Fitting a nanobody to ribosomal protein bS6

How does a binder grip a surface where small nonpolar patches lie among charges and amides? That is the problem at this site on the cyanobacterial small ribosomal subunit protein bS6. A helix presents alanines and a valine amid aspartates, a lysine and glutamines, and beside it runs a strand with isoleucines. Covering the nonpolar groups displaces water, but any polar group buried along the way needs a new partner.

The target sequence is: MTVKRLYETMYILRPDLPDQEADAAIAKYQDFLVQQEAEEITIQHRGRRRLAYDIKGHREGIYIQLNYSAIPTTIEALERSMRLADDVIRYMTIKLEPEAVEESAEDIPDAEAPIEEVDTVVE

The starting nanobody is: QVQLQESGGGLVQPGGSLRLSCAASGSTSSINSIGWYRQVPGKERELVATIATSGKKVFADSARGRFTISRGNAKNTVYLQMNNLKPEDTAVYYCWSFISSGGDYITWGQGTQVTVSS

Predicted complex (target, then binder):
């Protein structure tokens, strides 16, 4: 019964992947989070960007940002999956401040049904 | 094989609403998640929303608060309700499914045009 916390994982795909393979990789990690019971999942495709230096022989990559609520074992499993993948050249996860714990400017809608379509990104 | 059929696109004024539908057929038991991407001309496709077989939903930042995604009774039809549409929402919207049977891959629909202009 571990409390879920907010995380952000940025991962970088090899820039030489065919579009189909890149799309499938993105879908795979999205699906992985779903299967691990993560909540409030959002994805941002940040595009192709140059790297500050070579990573695994590449000078650019496709940046994908995942934001989600999960327990620590989910992050461990996600990162293990990325570490084993040949198409991910880098990944990094940070823990975010717990916004859902207390928000003076936001009255969490107890009477609304926003759970399925969390709007954590309006900002 | 999975086949995807979109419907519901069209021309709408700013502030208006549209509902897109996607019907999946074929080997639908192998679908892990299904949903919507969109493509503005000159840009890469971007996620809009998806829904997994478990009912869990994923949204892009741009879709939050205005769009909702739901599944029909048979779980093989997915709806994207788009409210308070803006010119920036003008794009080709593609139904999309992720399938992990025998390997990870994506199936795309043909796309449906959504145009938001006065």
């Amino acid at each position: 019964m571990t409390v879920k916390r907010l995380y952000e994982t940025m991962y970088i795909l090899r820039p030489d992947l065919p579009d189909q393979e890149a799309d499938a990789a993105i879908a795979k990690y999205q699906d992985f989070l779903v299967q691990q019971e993560a909540e409030e999942i959002t994805i941002q495709h940040r595009g192709r960007r140059r790297l500050a230096y070579d990573i695994k022989g590449h000078r650019e990559g496709i940046y994908i940002q995942l934001n989600y609520s999960a327990i620590p074992t989910t992050i461990e499993a996600l990162e293990r999956s990325m570490r084993l993948a040949d198409d991910v050249i880098r990944y990094m996860t940070i823990k975010l401040e717990p916004e859902a714990v207390e928000e003076s400017a936001e009255d969490i809608p107890d009477a609304e049904a926003p759970i399925e379509e969390v709007d954590t990104v309006v900002e | 094989q999975v086949q995807l059929q979109e419907s519901g696109g069209g021309l709408v004024q700013p502030g208006g609403s549209l509902r897109l539908s996607c019907a999946a057929s074929g080997s639908t038991s192998s679908i892990n998640s299904i949903g919507w991407y969109r493509q503005v001309p000159g840009k890469e496709r971007e996620l809009v929303a998806t829904i997994a077989t478990s009912g869990k939903k994923v949204f892009a930042d741009s879709a939050r608060g205005r769009f909702t995604i739901s599944r029909g009774n048979a779980k093989n039809t997915v709806y994207l309700q788009m409210n308070n549409l803006k010119p920036e929402d003008t794009a080709v919207y593609y139904c999309w499914s992720f399938i992990s049977s025998g390997g990870d891959y994506i199936t795309w629909g043909q796309g449906t045009q959504v145009t938001v202009s006065s």

Residues are numbered sequentially along each chain, with no antibody numbering scheme. Every structure and binding outcome here is a model's prediction, not a measurement. Mutations are always in the binder, and each mutant is built on the running best and compared with it.

1. N32->R, in CDR1, is predicted to boost binding greatly. The starting nanobody has no dependable placement on the target, whereas the mutant docks with R32 in a salt bridge to the target's D31. Arginine brings length and a positive charge that asparagine lacks, which plausibly anchors the binder on the helix. This mutant becomes the running best.

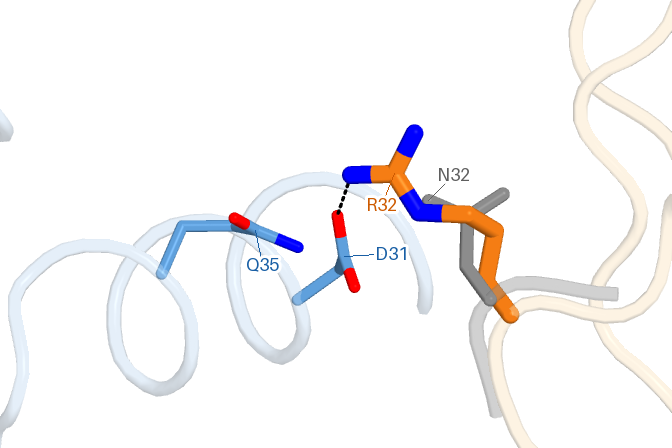
N32->R beside target D31 and Q35, with the old side chain in gray, the new one in orange and the target's residues in blue. The close-ups each come from a single predicted structure, whose polar contacts are dashed; a bond that most other predictions lack is treated as absent in the text.

2. With T50->N and V58->L in CDR2 and Y105->L in CDR3, predicted affinity falls sharply. In the running best, T50 hydrogen-bonds to target Q30, V58 rests against Q30 and I41, and Y105 only grazes Q20 and A24. The mutant has no convincing pose. Longer side chains may crowd the area around Q30, but the three mutations cannot be judged separately. All are dropped.

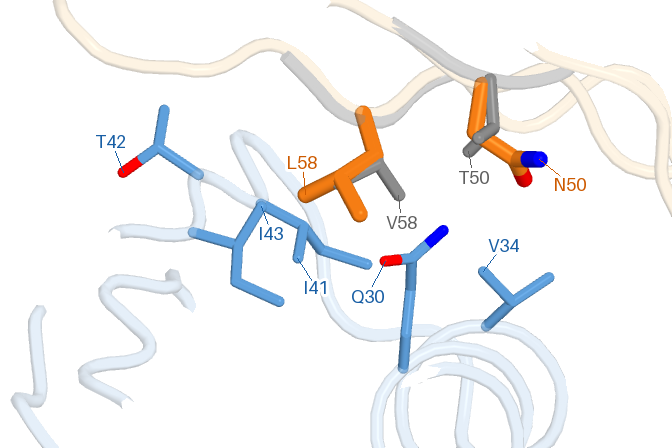
V58->L and T50->N, laid onto the earlier pose, with target Q30, V34 and I41 to I43.

3. D104->P, in CDR3, is predicted to be neutral. The aspartate brushes target A24 and K28, while the proline ring packs against K28. Elsewhere, binder R32 gains contact with target Q35, and binder E44 hydrogen-bonds to target H45. These additions bring no net gain, perhaps because an acid near a lysine is given up. The running best keeps D104.

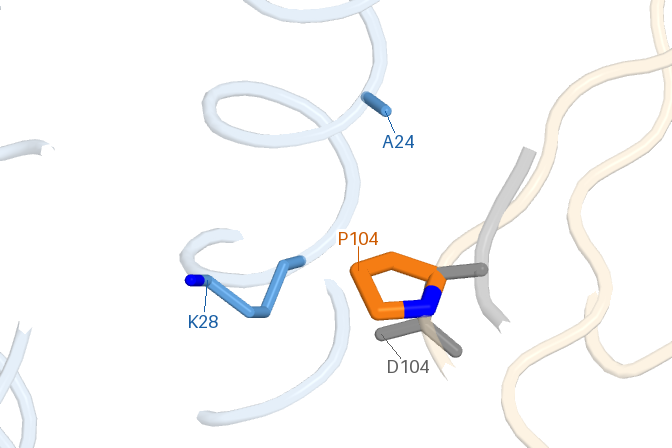
D104->P with target A24 and K28.

4. R32->E makes the nanobody far less likely to bind, by the model. An acid now replaces the partner of target D31, and the model can no longer place the binder reliably. Neutral asparagine and negative glutamate both leave it unplaced, which suggests that positive charge matters here. R32 stays.

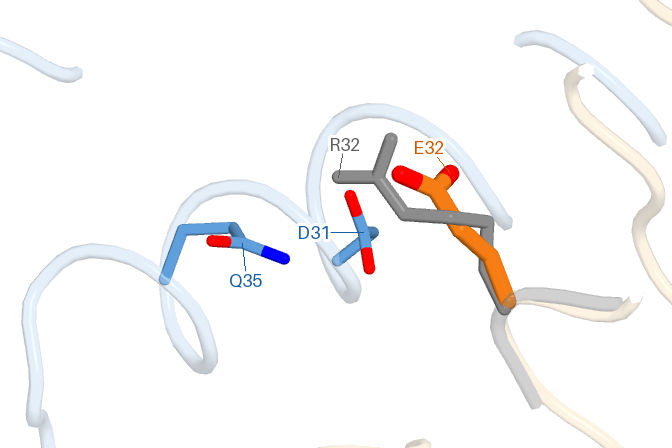
R32->E, laid onto the earlier pose, with target D31 and Q35.

5. I106->S, in CDR3, is predicted to weaken binding severely. The isoleucine lies against target D23 and A24 and makes a backbone hydrogen bond to Q20. With serine, the docking becomes uncertain. A small polar side chain probably cannot cover this stretch of helix, so I106 is retained.

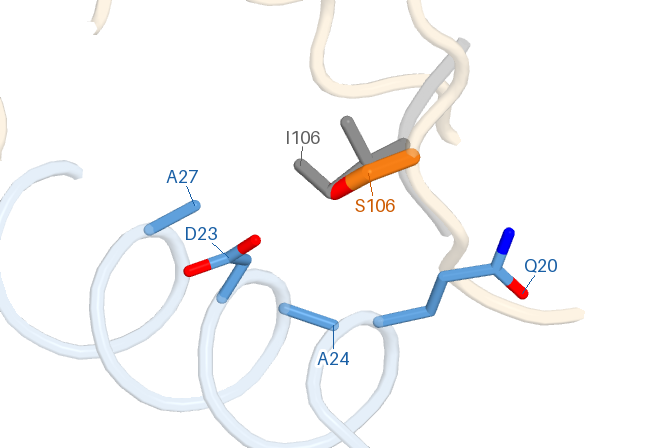
I106->S with target Q20, D23, A24 and A27.

6. Pairing F59->G in CDR2 with F98->I in CDR3 is predicted to be strongly deleterious. F59 had joined its backbone to those of target I41 and I43 through hydrogen bonds, and F98 had covered A27, K28 and D31. No clear pose survives. Glycine may loosen the backbone pairing, and isoleucine lacks the ring's broad face; either could be responsible. Neither is kept.

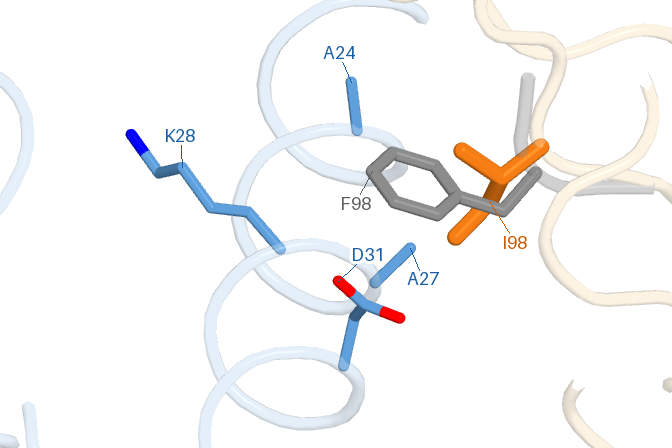
F98->I, laid onto the earlier pose, with target A24, A27, K28 and D31.

7. F59->Y together with I106->L is predicted to diminish binding. Y59 keeps the backbone bond to target I43 but loses the one to I41. L106 still packs on D23 and A24, without the bond to Q20, and binder E44 gains contact with target H45. Even conservative replacements seem able to disturb backbone alignment, though which one costs more is unclear. The running best is unchanged.

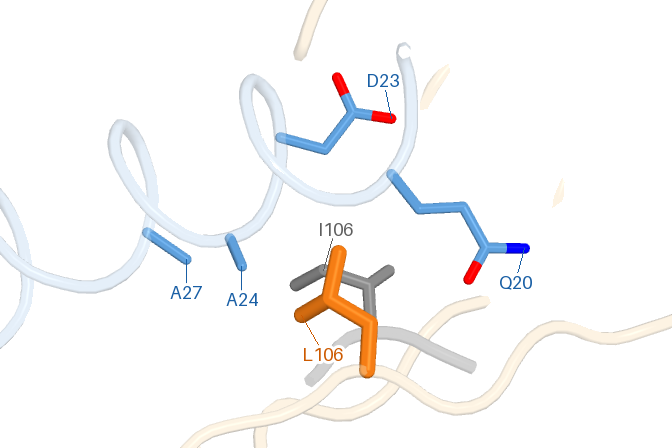
I106->L with target Q20, D23, A24 and A27.

8. For I106->N, predicted affinity falls steeply. The model finds no trustworthy pose to replace the one in which isoleucine meets target Q20, D23 and A24. Asparagine is closer to isoleucine in size than serine is, yet fares similarly, while the leucine mutant stays docked. The likely requirement is nonpolar bulk, and I106 remains.

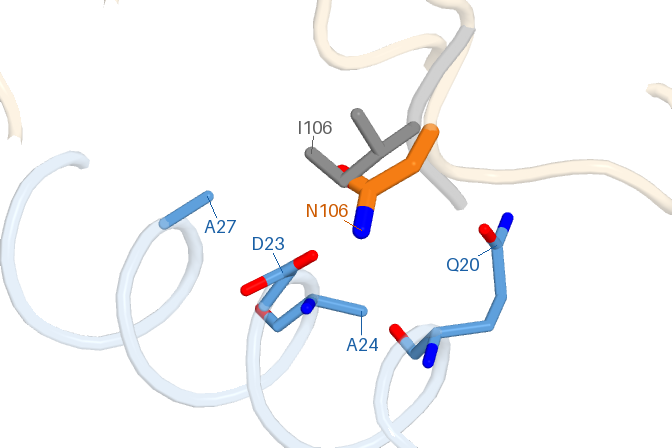
I106->N, laid onto the earlier pose, with target Q20, D23, A24 and A27.

9. Y105->H leaves predicted binding about the same. Tyrosine only skims target Q20 and A24, and histidine makes no lasting contact. Binder R32 picks up target Q35, while binder V58 loses Q30. Position 105 appears peripheral, and the mutation is not adopted here.

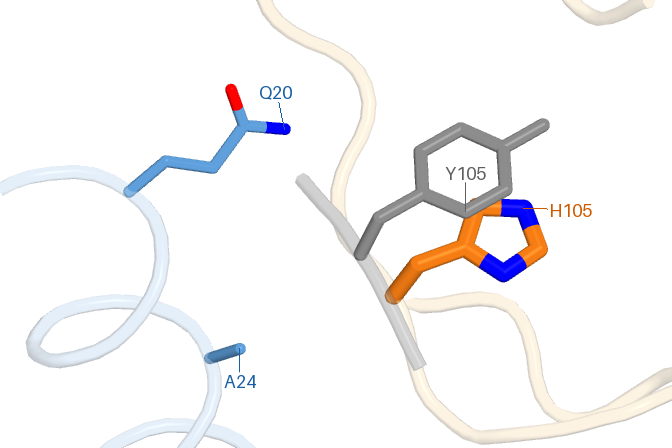
Y105->H with target Q20 and A24.

10. The combination of F98->Y and D104->E is predicted to weaken binding. Tyrosine covers target A27, K28 and D31 just as phenylalanine does. Glutamate packs against K28, which aspartate only brushes, but forms no salt bridge with it. The contacts do not explain the loss, and the pair is set aside.

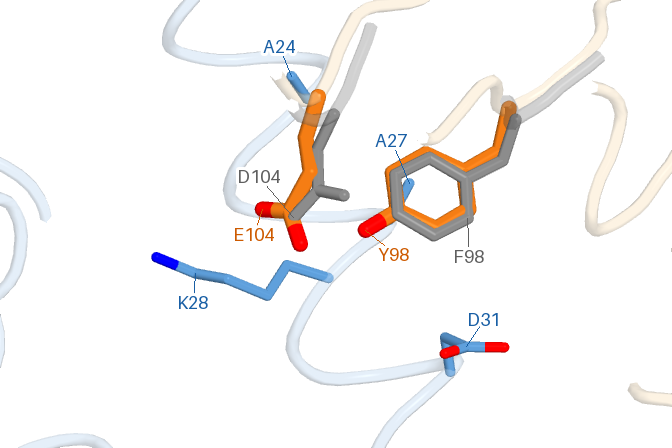
F98->Y and D104->E with target A24, A27, K28 and D31.

11. With K56->R and V58->I, both in CDR2, the binder is less likely to bind, by the model. R56 keeps lysine's packing on target V34 and E37 and adds a hydrogen bond to the backbone of A38, but it also comes close to the positively charged K4. I58 adds V34 to valine's contacts with Q30 and I41. Repulsion or crowding may outweigh the extra contacts. K56 and V58 stay.

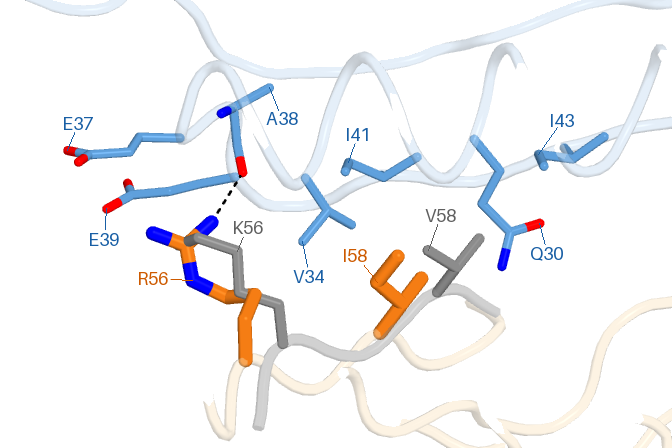
K56->R and V58->I with target Q30, V34, E37, A38 and I41.

12. Combining F98->Y, D104->P and Y105->H is predicted to be beneficial. Y98 keeps the ring's contacts with target A27, K28 and D31. P104 packs on both A24 and K28, where aspartate sits loosely, H105 just reaches A24, and binder I106 gains A27. Proline may stiffen CDR3 in a shape that fits the helix. Yet the mutations at 104 and 105 are each neutral alone, and Y98 has also appeared in a weaker mutant, so the credit belongs to the combination. All three enter the new running best.

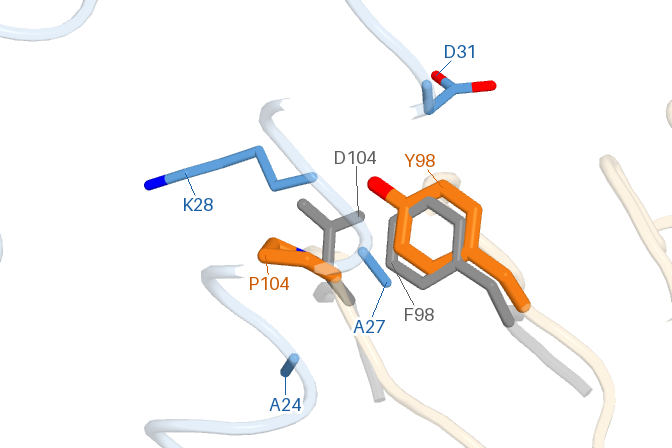
F98->Y and D104->P with target A24, A27, K28 and D31.

13. Under T50->L, F59->D and Y98->S, predicted affinity falls. The pose shifts: L50 trades threonine's hydrogen bond to target Q30 for packing on V34, and D59 loses the backbone pairing with I41 and I43. S98 touches and hydrogen-bonds to D31 but leaves A27 and K28. Binder S33 gains hydrogen bonds to target D31 and Q35, and binder Y37 to Q30, while binder L47 and D61 release target I43 and binder K56 releases V34. The new polar contacts apparently cannot repay the lost packing and strand pairing. The mutant is discarded.

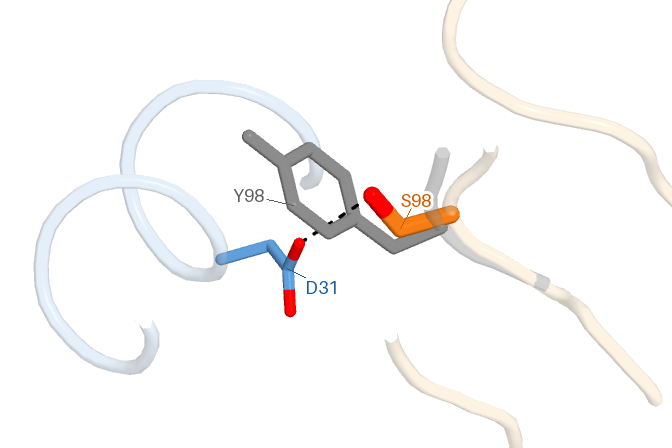
Y98->S with target D31, the old binder laid onto the new pose.

14. The set A52->L, V58->I and Y98->E is predicted to diminish binding drastically. Beforehand, A52 in CDR2 lightly touches target V34, V58 packs on I41, and Y98 spans A27, K28 and D31. Afterward, no placement is reliable. Glutamate would put an acid beside D31, and the larger CDR2 side chains may not fit, but no single cause is isolated. None is carried forward.

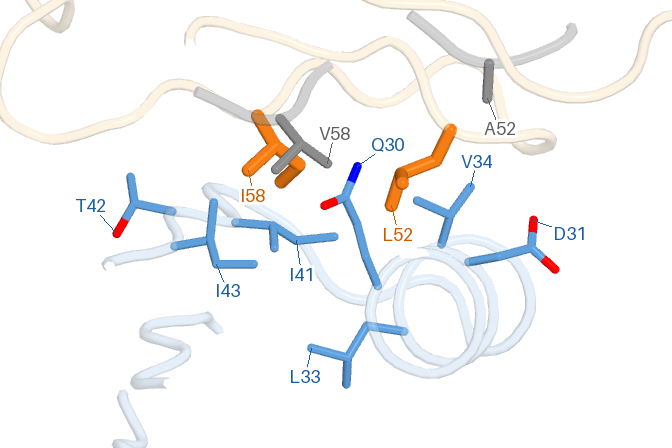
V58->I and A52->L, laid onto the earlier pose, with target Q30, D31, V34 and I41.

15. S54->T with Y98->L leaves the nanobody much less likely to bind, by the model. S54, in CDR2, has only glancing contact with target V34, whereas Y98 lies across A27, K28 and D31. The mutant lacks a well-defined pose. Losing the ring is the likelier cause, since every mutant without one at 98 fares worse, although each carries other mutations too. The running best stands.

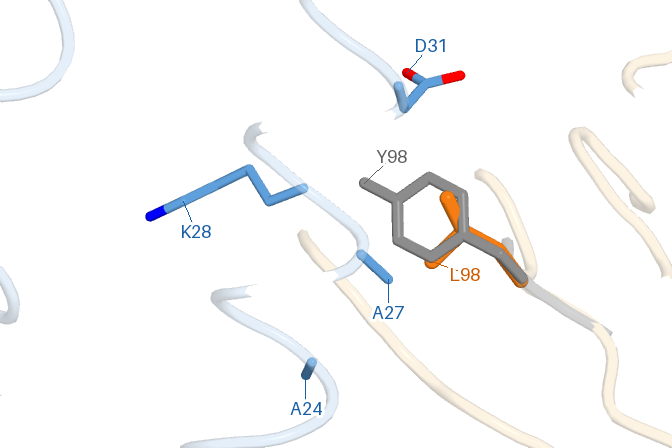
Y98->L, laid onto the earlier pose, with target A24, A27, K28 and D31.

16. K56->G in CDR2 and S101->L in CDR3 are together predicted to strengthen binding. Glycine gives up lysine's packing on target V34 and E37, keeping only a light touch on V34. Neither serine nor leucine at 101 contacts the target steadily, so direct contacts do not explain the gain. Removing a positive charge in the region of target K4 might help, consistent with the arginine mutant, but so might a change in either loop's shape. Both mutations are kept.

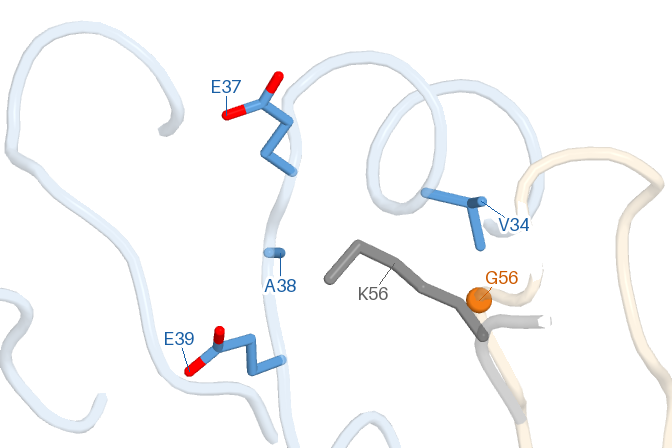
K56->G with target V34, E37, A38 and E39.

This mutant is the best design overall, carrying N32->R, K56->G, F98->Y, S101->L, D104->P and Y105->H. Its modelled interface is confident, and it is predicted to bind far better than the starting nanobody.

Its sequence is: QVQLQESGGGLVQPGGSLRLSCAASGSTSSIRSIGWYRQVPGKERELVATIATSGGKVFADSARGRFTISRGNAKNTVYLQMNNLKPEDTAVYYCWSYISLGGPHITWGQGTQVTVSS

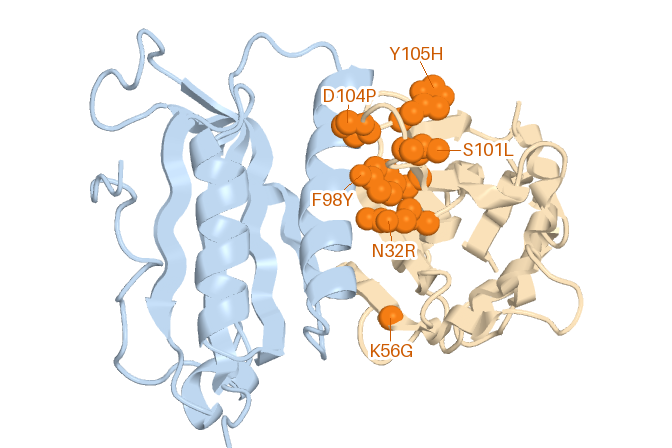
The whole final complex, with the target in pale blue, the binder in pale orange and side chains that differ from the start as orange spheres.

So what does this target want? On the helix, the predictions favor a positive partner for target D31, supplied by binder R32, which also rests on Q35. They favor an aromatic ring at binder position 98 across target A27, K28 and D31, with binder W96 also on A27, and a nonpolar side chain at 106, preferably isoleucine, over target D23 and A24. Proline at binder 104 fits against target A24 and K28, though its predicted benefit appears only alongside Y98 and H105.

Along the strand, the predictions favor backbone pairing, from binder F59 to target I41 and I43 and from binder D61 to I43. Packing supports it: compact binder V58 lies on target Q30, I41 and I43, binder L47 on I43, and binder R64 on T42.

The clearest things to avoid are an acid at binder position 32 and a small polar residue at 106. On the weaker evidence of combined mutations, the predictions also disfavor losing the ring at 98, replacing T50 or F59, enlarging V58, and placing arginine at 56, close to target K4.